# Fitting a nanobody to a bacterial N-acetyltransferase

The site on this bacterial N-acetyltransferase poses a mixed chemical problem. Aromatic and aliphatic side chains lie among charges of both signs, so a binder must cover nonpolar surface while compensating the polar groups it takes out of water.

Target sequence: MSANNYHRITFTRLSKIPPNAIIDLMNDPAVRRHLPLAQDEFGYVECDRFVAIKERMWEERGLGPWAFVLDDEFIGWGGLQPEGDDVDLGLVLNQKYWGAGPALYRRILKHAFEELCVDSVTALLPPSRKRVAALRRLGFHKDGEIVIQDQRFIRYRLIRSEVTQSVIR

Starting nanobody: QLQLVESGGGLVQPGGSLRLSCEASGSIMYFLAMAWYRQAPGKQRELVAWIYGNGYTKYADSVKGRFTISRDNAKNTVYLQMNSLRPEDTAIYYCAAKEDIDSDEFRHWGKGTPVTVSS

Here is the predicted structure of the unmutated complex.
């Protein structure tokens, strides 16, 4: 029986998180291997620039990534980000909290479809990521490929009319 | 602390128009949604219109086609254009803002601006 504490995760802004917590997450080898676009070094300068870019998304587009906090601990970041004409979903979680992914996806997708009323949401995964069961359970289907900074990603898409009951619930 | 200040209310005849403004002391793009509510004497406060961060809007059925919510991000201002006003639109109008993803509760409120529609 798993502890079901993930409903207590709060959403805040990356600008509210101490830089050291972000730096520690982004340098964690378990996290970095799922970030093919990751910088070689992530220190205070890189963190400041990263936070500024993400907060600018919020200011310019009215959507952007959140920071996730459980019991005063920063456990990861993610949410909805502009990607061309698409609205892209991504999560970067501390390995200890990877089990929270499905709950976070559900809360973010509910906002996307019910409040922002987007027609679809994408998720971009590197080809080496072979385990996509969580995305398929949410109703995502493969929707082609895209190249970013010479790295290939498989694009998955969830269309509003195809949203499963588990996302809406 | 964010301040929301409504203006533009007043007395108007049926069929007339008013434009309400809500100025924020900080960036309105910080919030997931901004809204106008109204409360008539003896009635519960009711939602009139919402605008979400990406620009999507929603309206109460009673005002659709007559009222328009909009925003000017550079001025940190949200507007409510009210056309074809009716006596039942008489109320105090409140600007509100929401920042929490899982709550329908608006936690930031202005003090309101009164609108009276009568002959």
């Amino acid at each position: 029986m798993s502890a079901n504490n993930y409903h207590r995760i709060t959403f805040t802004r990356l600008s509210k998180i101490p830089p050291n917590a972000i730096i520690d997450l982004m340098n964690d080898p378990a996290v970095r291997r799922h970030l093919p676009l990751a910088q070689d070094e992530f220190g205070y300068v890189e963190c400041d620039r990263f936070v500024a870019i993400k907060e600018r998304m919020w200011e310019e587009r009215g959507l952007g990534p959140w920071a996730f906090v459980l019991d005063d601990e920063f456990i990861g970041w993610g949410g909805l980000q502009p990607e061309g004409d698409d609205v892209d979903l991504g999560l970067v979680l501390n390995q200890k909290y990877w089990g929270a992914g499905p709950a976070l996806y559900r809360r973010i997708l509910k906002h996307a479809f019910e409040e922002l009323c987007v027609d679809s949401v994408t998720a971009l995964l590197p080809p080496s990521r072979k385990r996509v069961a969580a995305l398929r359970r949410l109703g995502f289907h493969k929707d082609g490929e895209i190249v970013i900074q010479d790295q290939r990603f498989i694009r998955y898409r969830l269309i509003r009319s195809e949203v499963t009951q588990s996302v809406i619930r | 602390q964010l301040q929301l200040v409504e203006s533009g209310g007043g007395l108007v005849q049926p069929g007339g128009s008013l434009r309400l403004s809500c100025e924020a002391s900080g960036s309105i793009m910080y919030f997931l949604a901004m809204a106008w509510y109204r409360q008539a004497p003896g009635k519960q406060r009711e939602l009139v219109a919402w605008i979400y961060g990406n620009g999507y809007t929603k309206y109460a059925d009673s005002v659709k086609g007559r009222f328009t919510i909009s925003r000017d991000n550079a001025k940190n201002t949200v507007y409510l254009q009210m056309n074809s006003l009716r006596p039942e639109d008489t109320a105090i109008y409140y600007c509100a803002a929401k920042e929490d993803i899982d709550s329908d509760e608006f936690r930031h409120w202005g003090k309101g601006t009164p609108v009276t529609v009568s002959s």

Residues are numbered sequentially along each chain, without an antibody numbering scheme. All structures and binding effects here are computed rather than measured, and may be mistaken. Each step edits the working design, the best variant so far, and is judged against it.

## Step 1: D102Y

Asp102, in the binder's CDR3 loop, forms a salt bridge with target Arg107. With D102Y in place, the binder is predicted to bind far worse. No reliable pose emerges, but a bulky, neutral ring probably cannot replace the charge pair. Asp102 stays.

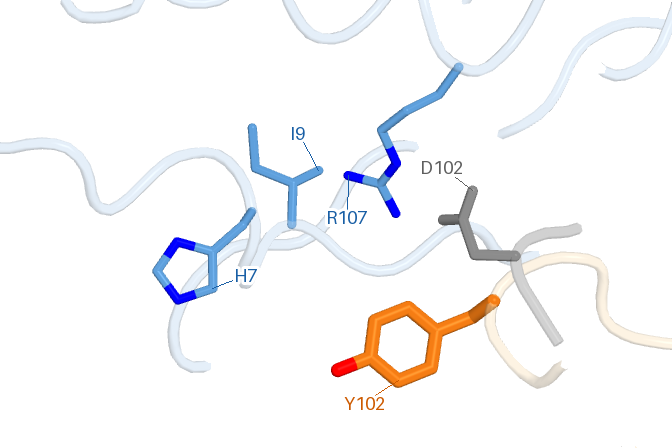
D102Y overlaid on the earlier pose, with the old side chain gray, the new one orange, and target His7, Ile9 and Arg107 blue. Only one of the repeated predictions is pictured each time, with dashes for its possible hydrogen bonds; the text goes by what most predictions agree on, which may be fewer bonds.

## Step 2: M29N and K98Y

Met29 in CDR1 rests against target Glu59, while Lys98 in CDR3 pairs with target Glu115. Given M29N and K98Y, the variant is expected to fall far short of the working design. Its placement is uncertain. Losing the salt bridge is a plausible cause, though the two effects cannot be separated. Neither edit is kept.

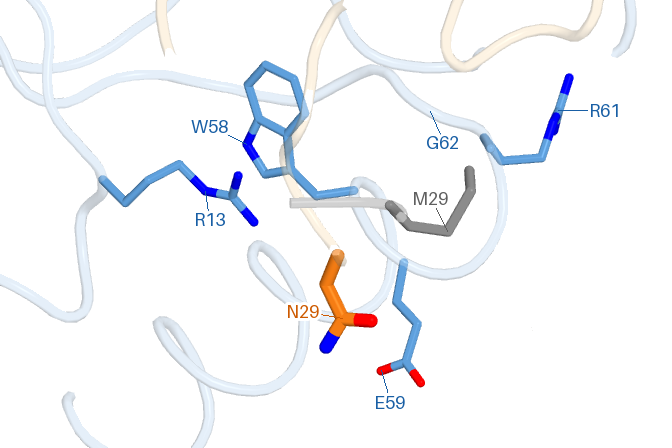
M29N overlaid on the earlier pose, near target Arg13, Trp58 and Glu59.

## Step 3: I101D

Ile101 in CDR3 nestles against target Phe11, Trp66 and His111. Following I101D, the complex is predicted to be far less stable. No dependable structure results, but burying a carboxylate among these rings would likely cost hydration as well as nonpolar packing. Ile101 stays.

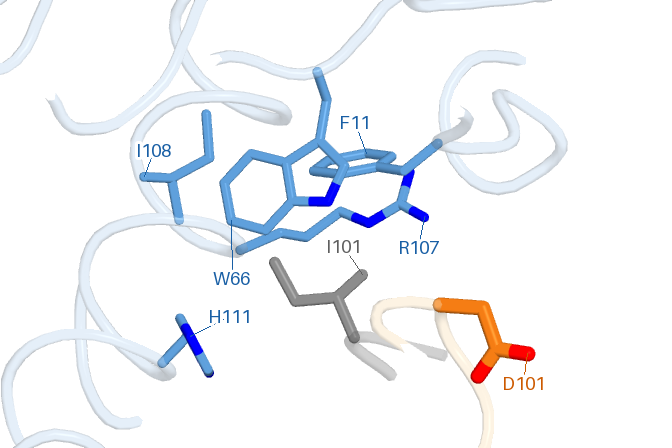
I101D overlaid on the earlier pose, among target Phe11, Trp66 and His111.

## Step 4: D102E

This edit lengthens binder Asp102, the partner of target Arg107, by one methylene. The modelled grip of the D102E variant loosens greatly, and its binding geometry is unresolved. Because the charge is unchanged, the result suggests that the reach of the side chain matters too. Aspartate is retained.

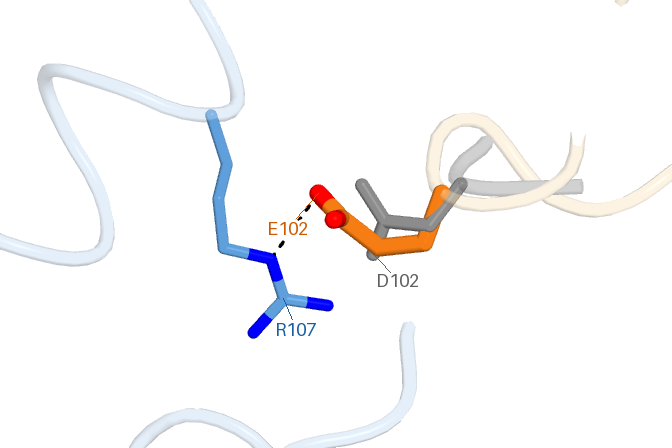
D102E shown with target Arg107.

## Step 5: M29S

Binder Met29, lying against target Glu59, becomes a small, polar serine. With M29S in place, predicted binding improves, and the edit joins the working design.

Ser29 still touches Glu59 and adds a backbone hydrogen bond to target Arg13, while binder framework residue Asn73 bonds to the Glu59 backbone. In exchange, binder Tyr30 loses its hydrogen bonds to target Arg13 and Lys16, and binder Lys58 loses its bond to the backbone of target Glu114. The smaller residue may let the loop settle more comfortably.

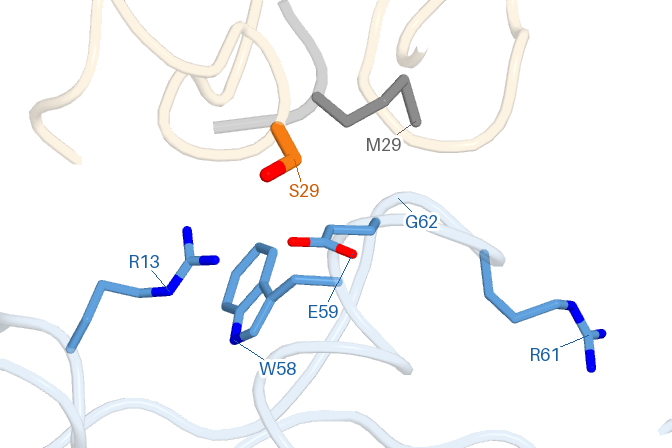
M29S beside target Arg13, Trp58 and Glu59.

## Step 6: Y30D

Tyr30 in CDR1 leans on target Arg13. Given Y30D, the variant is expected to bind far more weakly than the working design, and it has no trustworthy pose. An acid near arginine can look attractive, but the broad ring probably supplies packing that a short carboxylate cannot. Tyr30 stays.

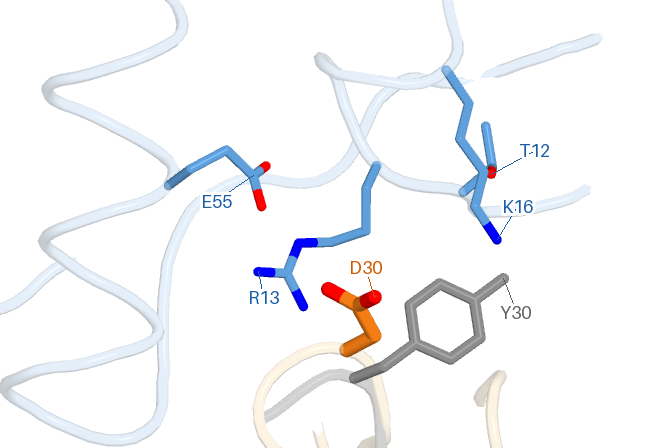
Y30D with target Thr12, Arg13, Lys16 and Glu55.

## Step 7: G53T

Gly53 in CDR2 only grazes target Arg61, Gly62 and Leu116. Following G53T, the modelled complex is about as stable as before. Thr53 contacts target Gly62 and hydrogen-bonds to its backbone, a gain perhaps offset by desolvation or loop strain. The working design keeps glycine.

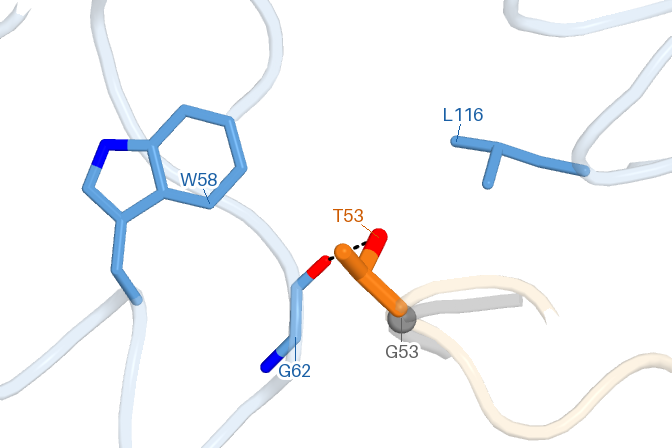
G53T near target Trp58, Gly62 and Leu116.

## Step 8: Y56I and K98R

Tyr56 in CDR2 touches target Cys117, and binder Lys98 forms a salt bridge with target Glu115. With Y56I and K98R together, the predicted grip tightens, and both edits carry forward.

Ile56 reaches target Leu116 as well as Cys117, and Arg98 preserves the salt bridge. Binder Tyr30 also regains its backbone hydrogen bond to target Arg13 and meets target Lys16. Better aliphatic packing or a better placed positive charge could explain the gain, but neither edit can be credited alone.

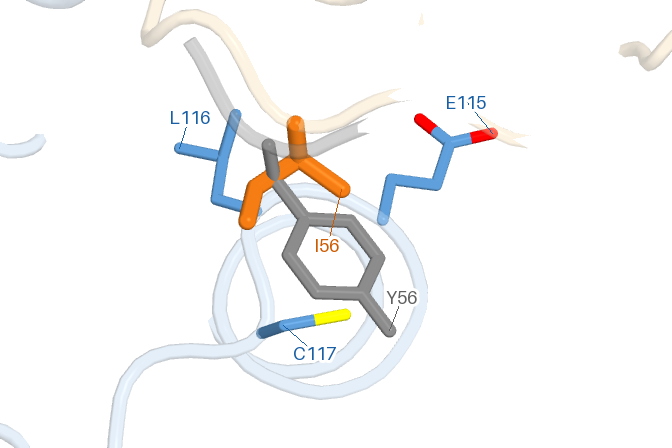
Y56I beside target Glu115, Leu116 and Cys117.

## Step 9: L32I

Leu32 in CDR1 contacts target Trp58, Trp66 and His111. With L32I in place, the binder is expected to bind better, and this variant becomes the working design.

Of those rings, Ile32 touches only Trp66. Elsewhere, binder Tyr52 gains a hydrogen bond to target Glu115 and contact with Leu116, while binder Ile101 loses touch with target Ile108. Moving the branch point toward the backbone may help by letting neighbouring residues fit better.

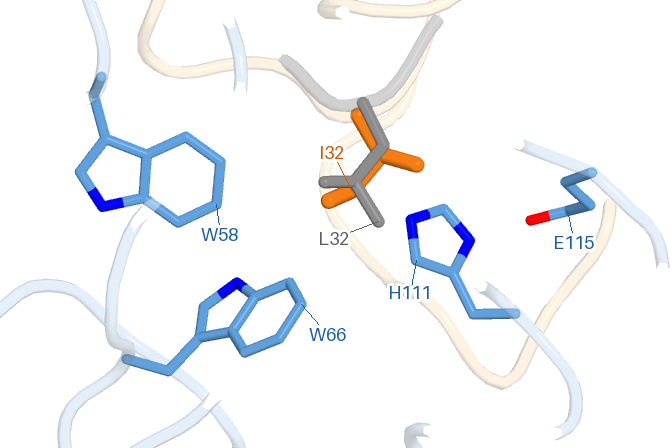
L32I with target Trp58, Trp66, His111 and Glu115.

## Step 10: S29G

Binder Ser29 makes a backbone hydrogen bond to target Arg13 and touches Glu59. Given S29G, the variant is expected to fall short of the working design. Gly29 keeps the bond but loses the Glu59 contact, while binder Ile101 meets target Ile108 again. Lost packing or a more flexible loop may account for the decline, and serine stays.

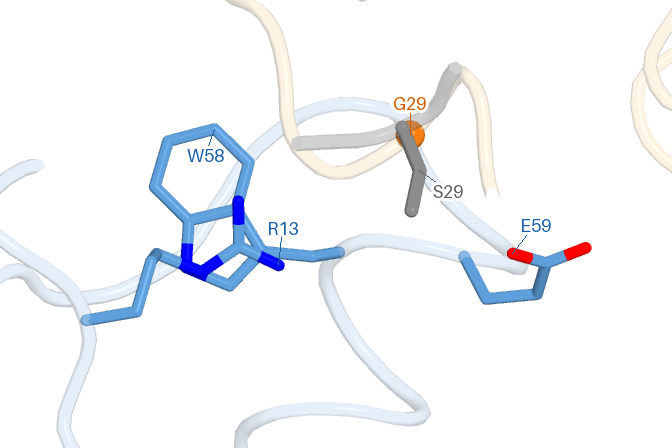
S29G near target Arg13, Trp58 and Glu59.

## Step 11: I101W

Binder Ile101 now sits against target Phe11, Trp66, Arg107 and His111. Following I101W, the computed complex is much less stable. Trp101 loses contact with Trp66 while keeping the others, which suggests that the indole is too bulky to sit where isoleucine does. The edit is dropped.

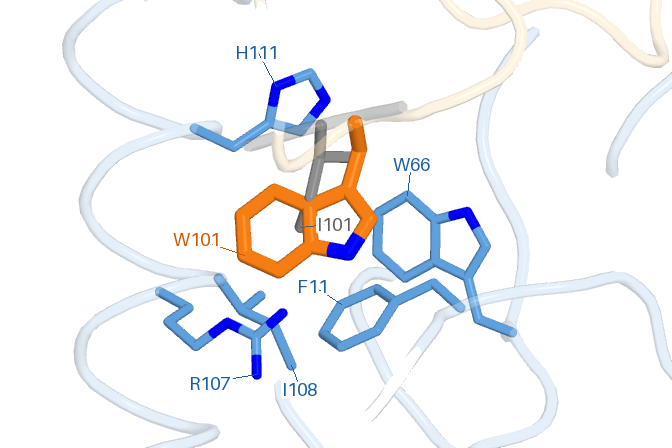
I101W among target Phe11, Trp66, Arg107 and His111.

## Step 12: N54I

Asn54 in CDR2 touches target Leu116 and hydrogen-bonds to its backbone. The predicted grip of the N54I variant loosens, so asparagine stays.

Ile54 contacts target Gly62, Leu63 and Leu116, but its side chain cannot make that bond. Binder Ile56 loses target Cys117, and binder Lys58 loses its bond to target Glu114, which had re-formed in the working design. These losses apparently outweigh binder Ile101 reaching target Ile108 and binder Asp104 parting from the like charge of target Glu115.

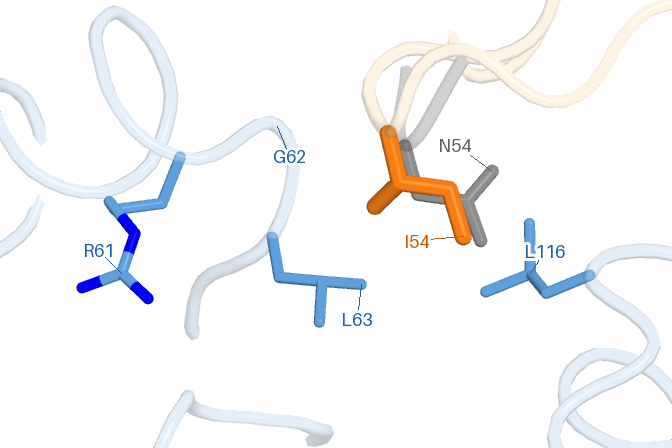
N54I beside target Arg61, Gly62, Leu63 and Leu116.

## Step 13: Y30S and R107S

Binder Tyr30 lies against target Arg13 and Lys16, whereas the binder's own Arg107, in CDR3, has no lasting contact with the target. With Y30S and R107S in place, predicted binding is worse. Ser30 only brushes Arg13, and Ser107 finds no steady partner. The missing ring is the likelier cause, although this pair cannot establish that. Neither edit is kept.

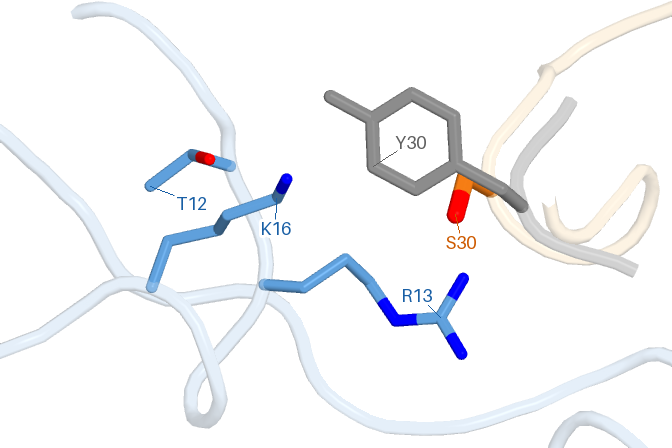
Y30S near target Thr12, Arg13 and Lys16.

## Step 14: Y52Q and I101V

Tyr52 in CDR2 covers target Glu115 and Leu116 and hydrogen-bonds to the former. Binder Ile101 meets target Phe11, Trp66, Arg107 and His111. Given Y52Q and I101V, the variant is expected to trail the working design by a wide margin, and no clear pose emerges. Both edits shrink a packing surface, so either or both may be responsible. They are set aside.

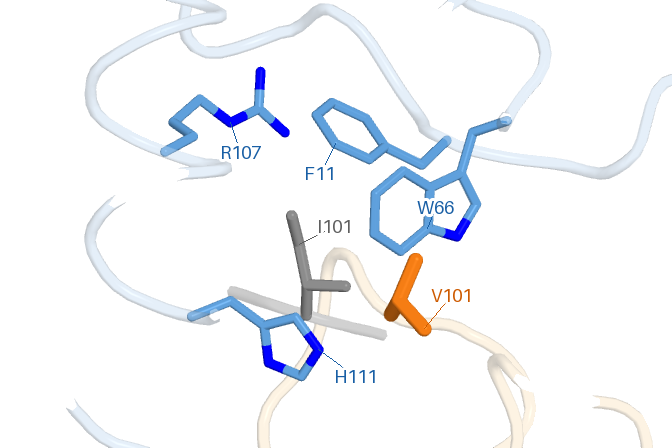
I101V overlaid on the earlier pose, among target Phe11, Trp66, Arg107 and His111.

## Step 15: I32Y

Binder Ile32 rests on target Trp66. Following I32Y, the complex is predicted to be far less stable. Yet Tyr32 touches target Trp66, His111 and Glu115 and hydrogen-bonds to the latter two. These contacts do not explain the result, though crowding is a possibility. Ile32 stays.

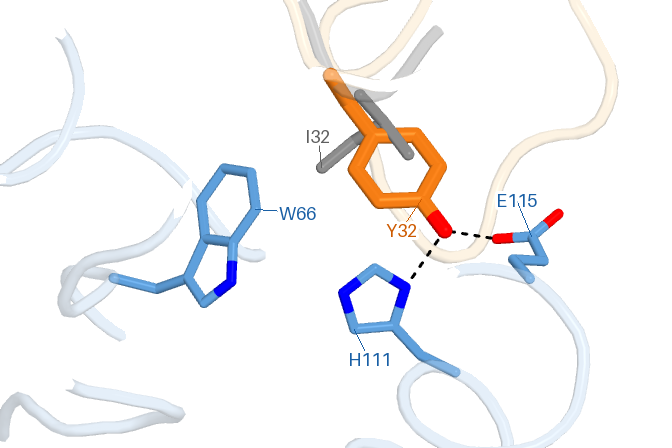
I32Y with target Trp66, His111 and Glu115.

## Step 16: Y52D and N54Y

Binder Tyr52 and Asn54 both touch target Leu116, and they hydrogen-bond to target Glu115 and the Leu116 backbone, respectively. The modelled grip of the variant carrying Y52D and N54Y loosens sharply, leaving its contacts uncertain. Asp52 may repel Glu115, and Tyr54 may be too large to replace the amide. Neither effect is isolated, and neither edit is kept.

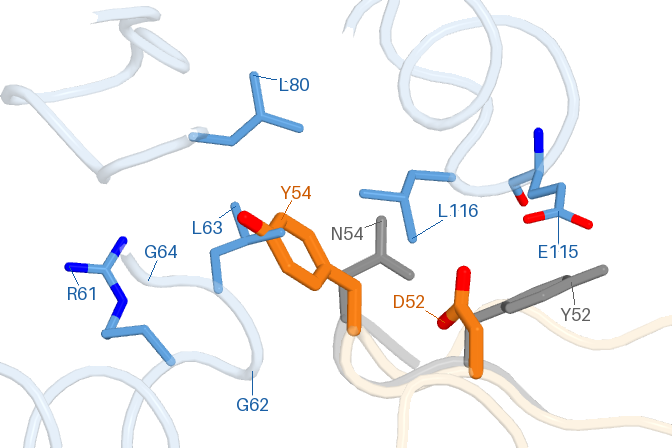
Y52D and N54Y overlaid on the earlier pose, near target Gly62, Leu63, Glu115 and Leu116.

## Step 17: N54F and R98H

Binder Asn54 bonds to the backbone of target Leu116, and binder Arg98 pairs with target Glu115. With N54F and R98H in place, the binder is predicted to bind far worse and cannot be placed reliably. Phenylalanine lacks a side-chain donor, and histidine is short and mostly uncharged at neutral pH, so both polar links may fail. The pair is dropped.

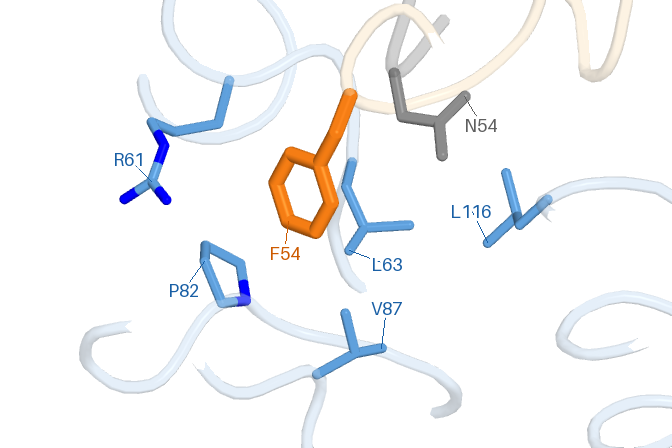
N54F with target Arg61, Leu63, Pro82, Val87 and Leu116.

## Step 18: Y30S

Here only binder Tyr30, which lies along target Arg13 and Lys16, is changed. Given Y30S, the variant is expected to bind less well than the working design. Ser30 scarcely reaches Arg13, although binder Ile32 picks up target Trp58 and His111, and binder Asp102 meets target Phe11. Removing the ring therefore seems costly even without R107S, and Tyr30 stays.

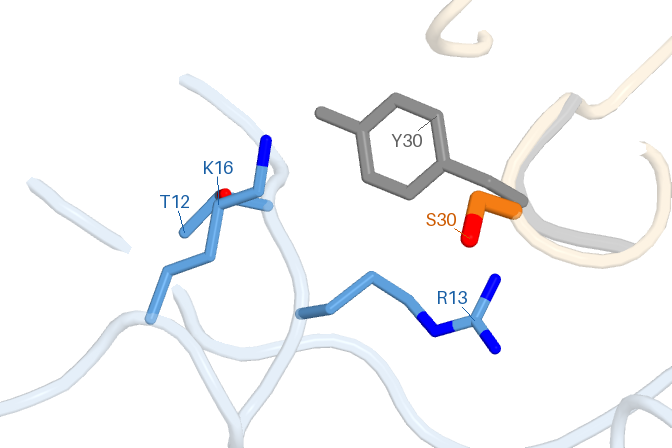
Y30S alone, with target Thr12, Arg13 and Lys16.

## The resulting design

The best design overall comes from step 9 and carries M29S, L32I, Y56I and K98R. It is predicted to bind far better than the starting nanobody, and its interface is modelled with confidence.

Final sequence: QLQLVESGGGLVQPGGSLRLSCEASGSISYFIAMAWYRQAPGKQRELVAWIYGNGITKYADSVKGRFTISRDNAKNTVYLQMNSLRPEDTAIYYCAAREDIDSDEFRHWGKGTPVTVSS

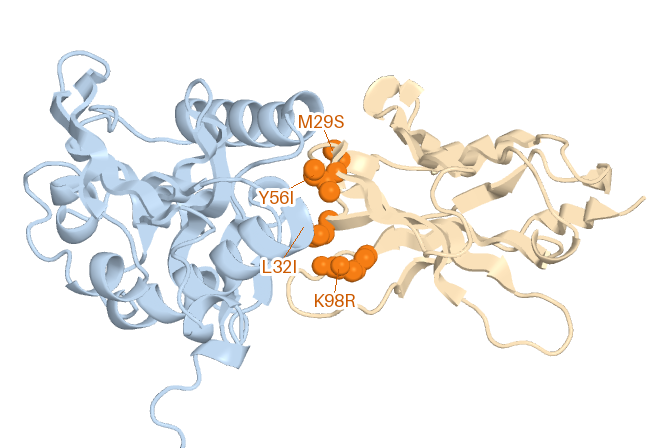
The whole final complex, with the target pale blue, the binder pale orange, and the side chains changed by M29S, L32I, Y56I and K98R as orange spheres.

## What this target wants from a binder

In CDR3, the predictions favor a medium-sized nonpolar side chain, Ile101, against target Phe11, Trp66 and His111, and a short acid, Asp102, opposite target Arg107. Around target Glu115, they favor a positive charge at binder position 98 and the ring and hydroxyl of binder Tyr52. Binder Asn54 supplies an amide to the backbone of target Leu116, and binder Ile56 covers Leu116 and Cys117. The evidence at positions 52, 56 and 98 is less direct, because each is only edited as part of a pair.

In CDR1, the favored pattern is a small side chain, Ser29, beside target Glu59, an aromatic Tyr30 along target Arg13 and Lys16, and a compact, branched Ile32 on target Trp66.

The predictions argue against large rings at binder positions 32, 101 and 102, acids at 30 and 101, and a longer acid at 102. They also disfavor trimming position 29 to glycine or position 30 to serine, and trading the amide at 54 for a nonpolar group. Across this site, they reward side chains of suitable size and chemistry more consistently than they reward added contacts.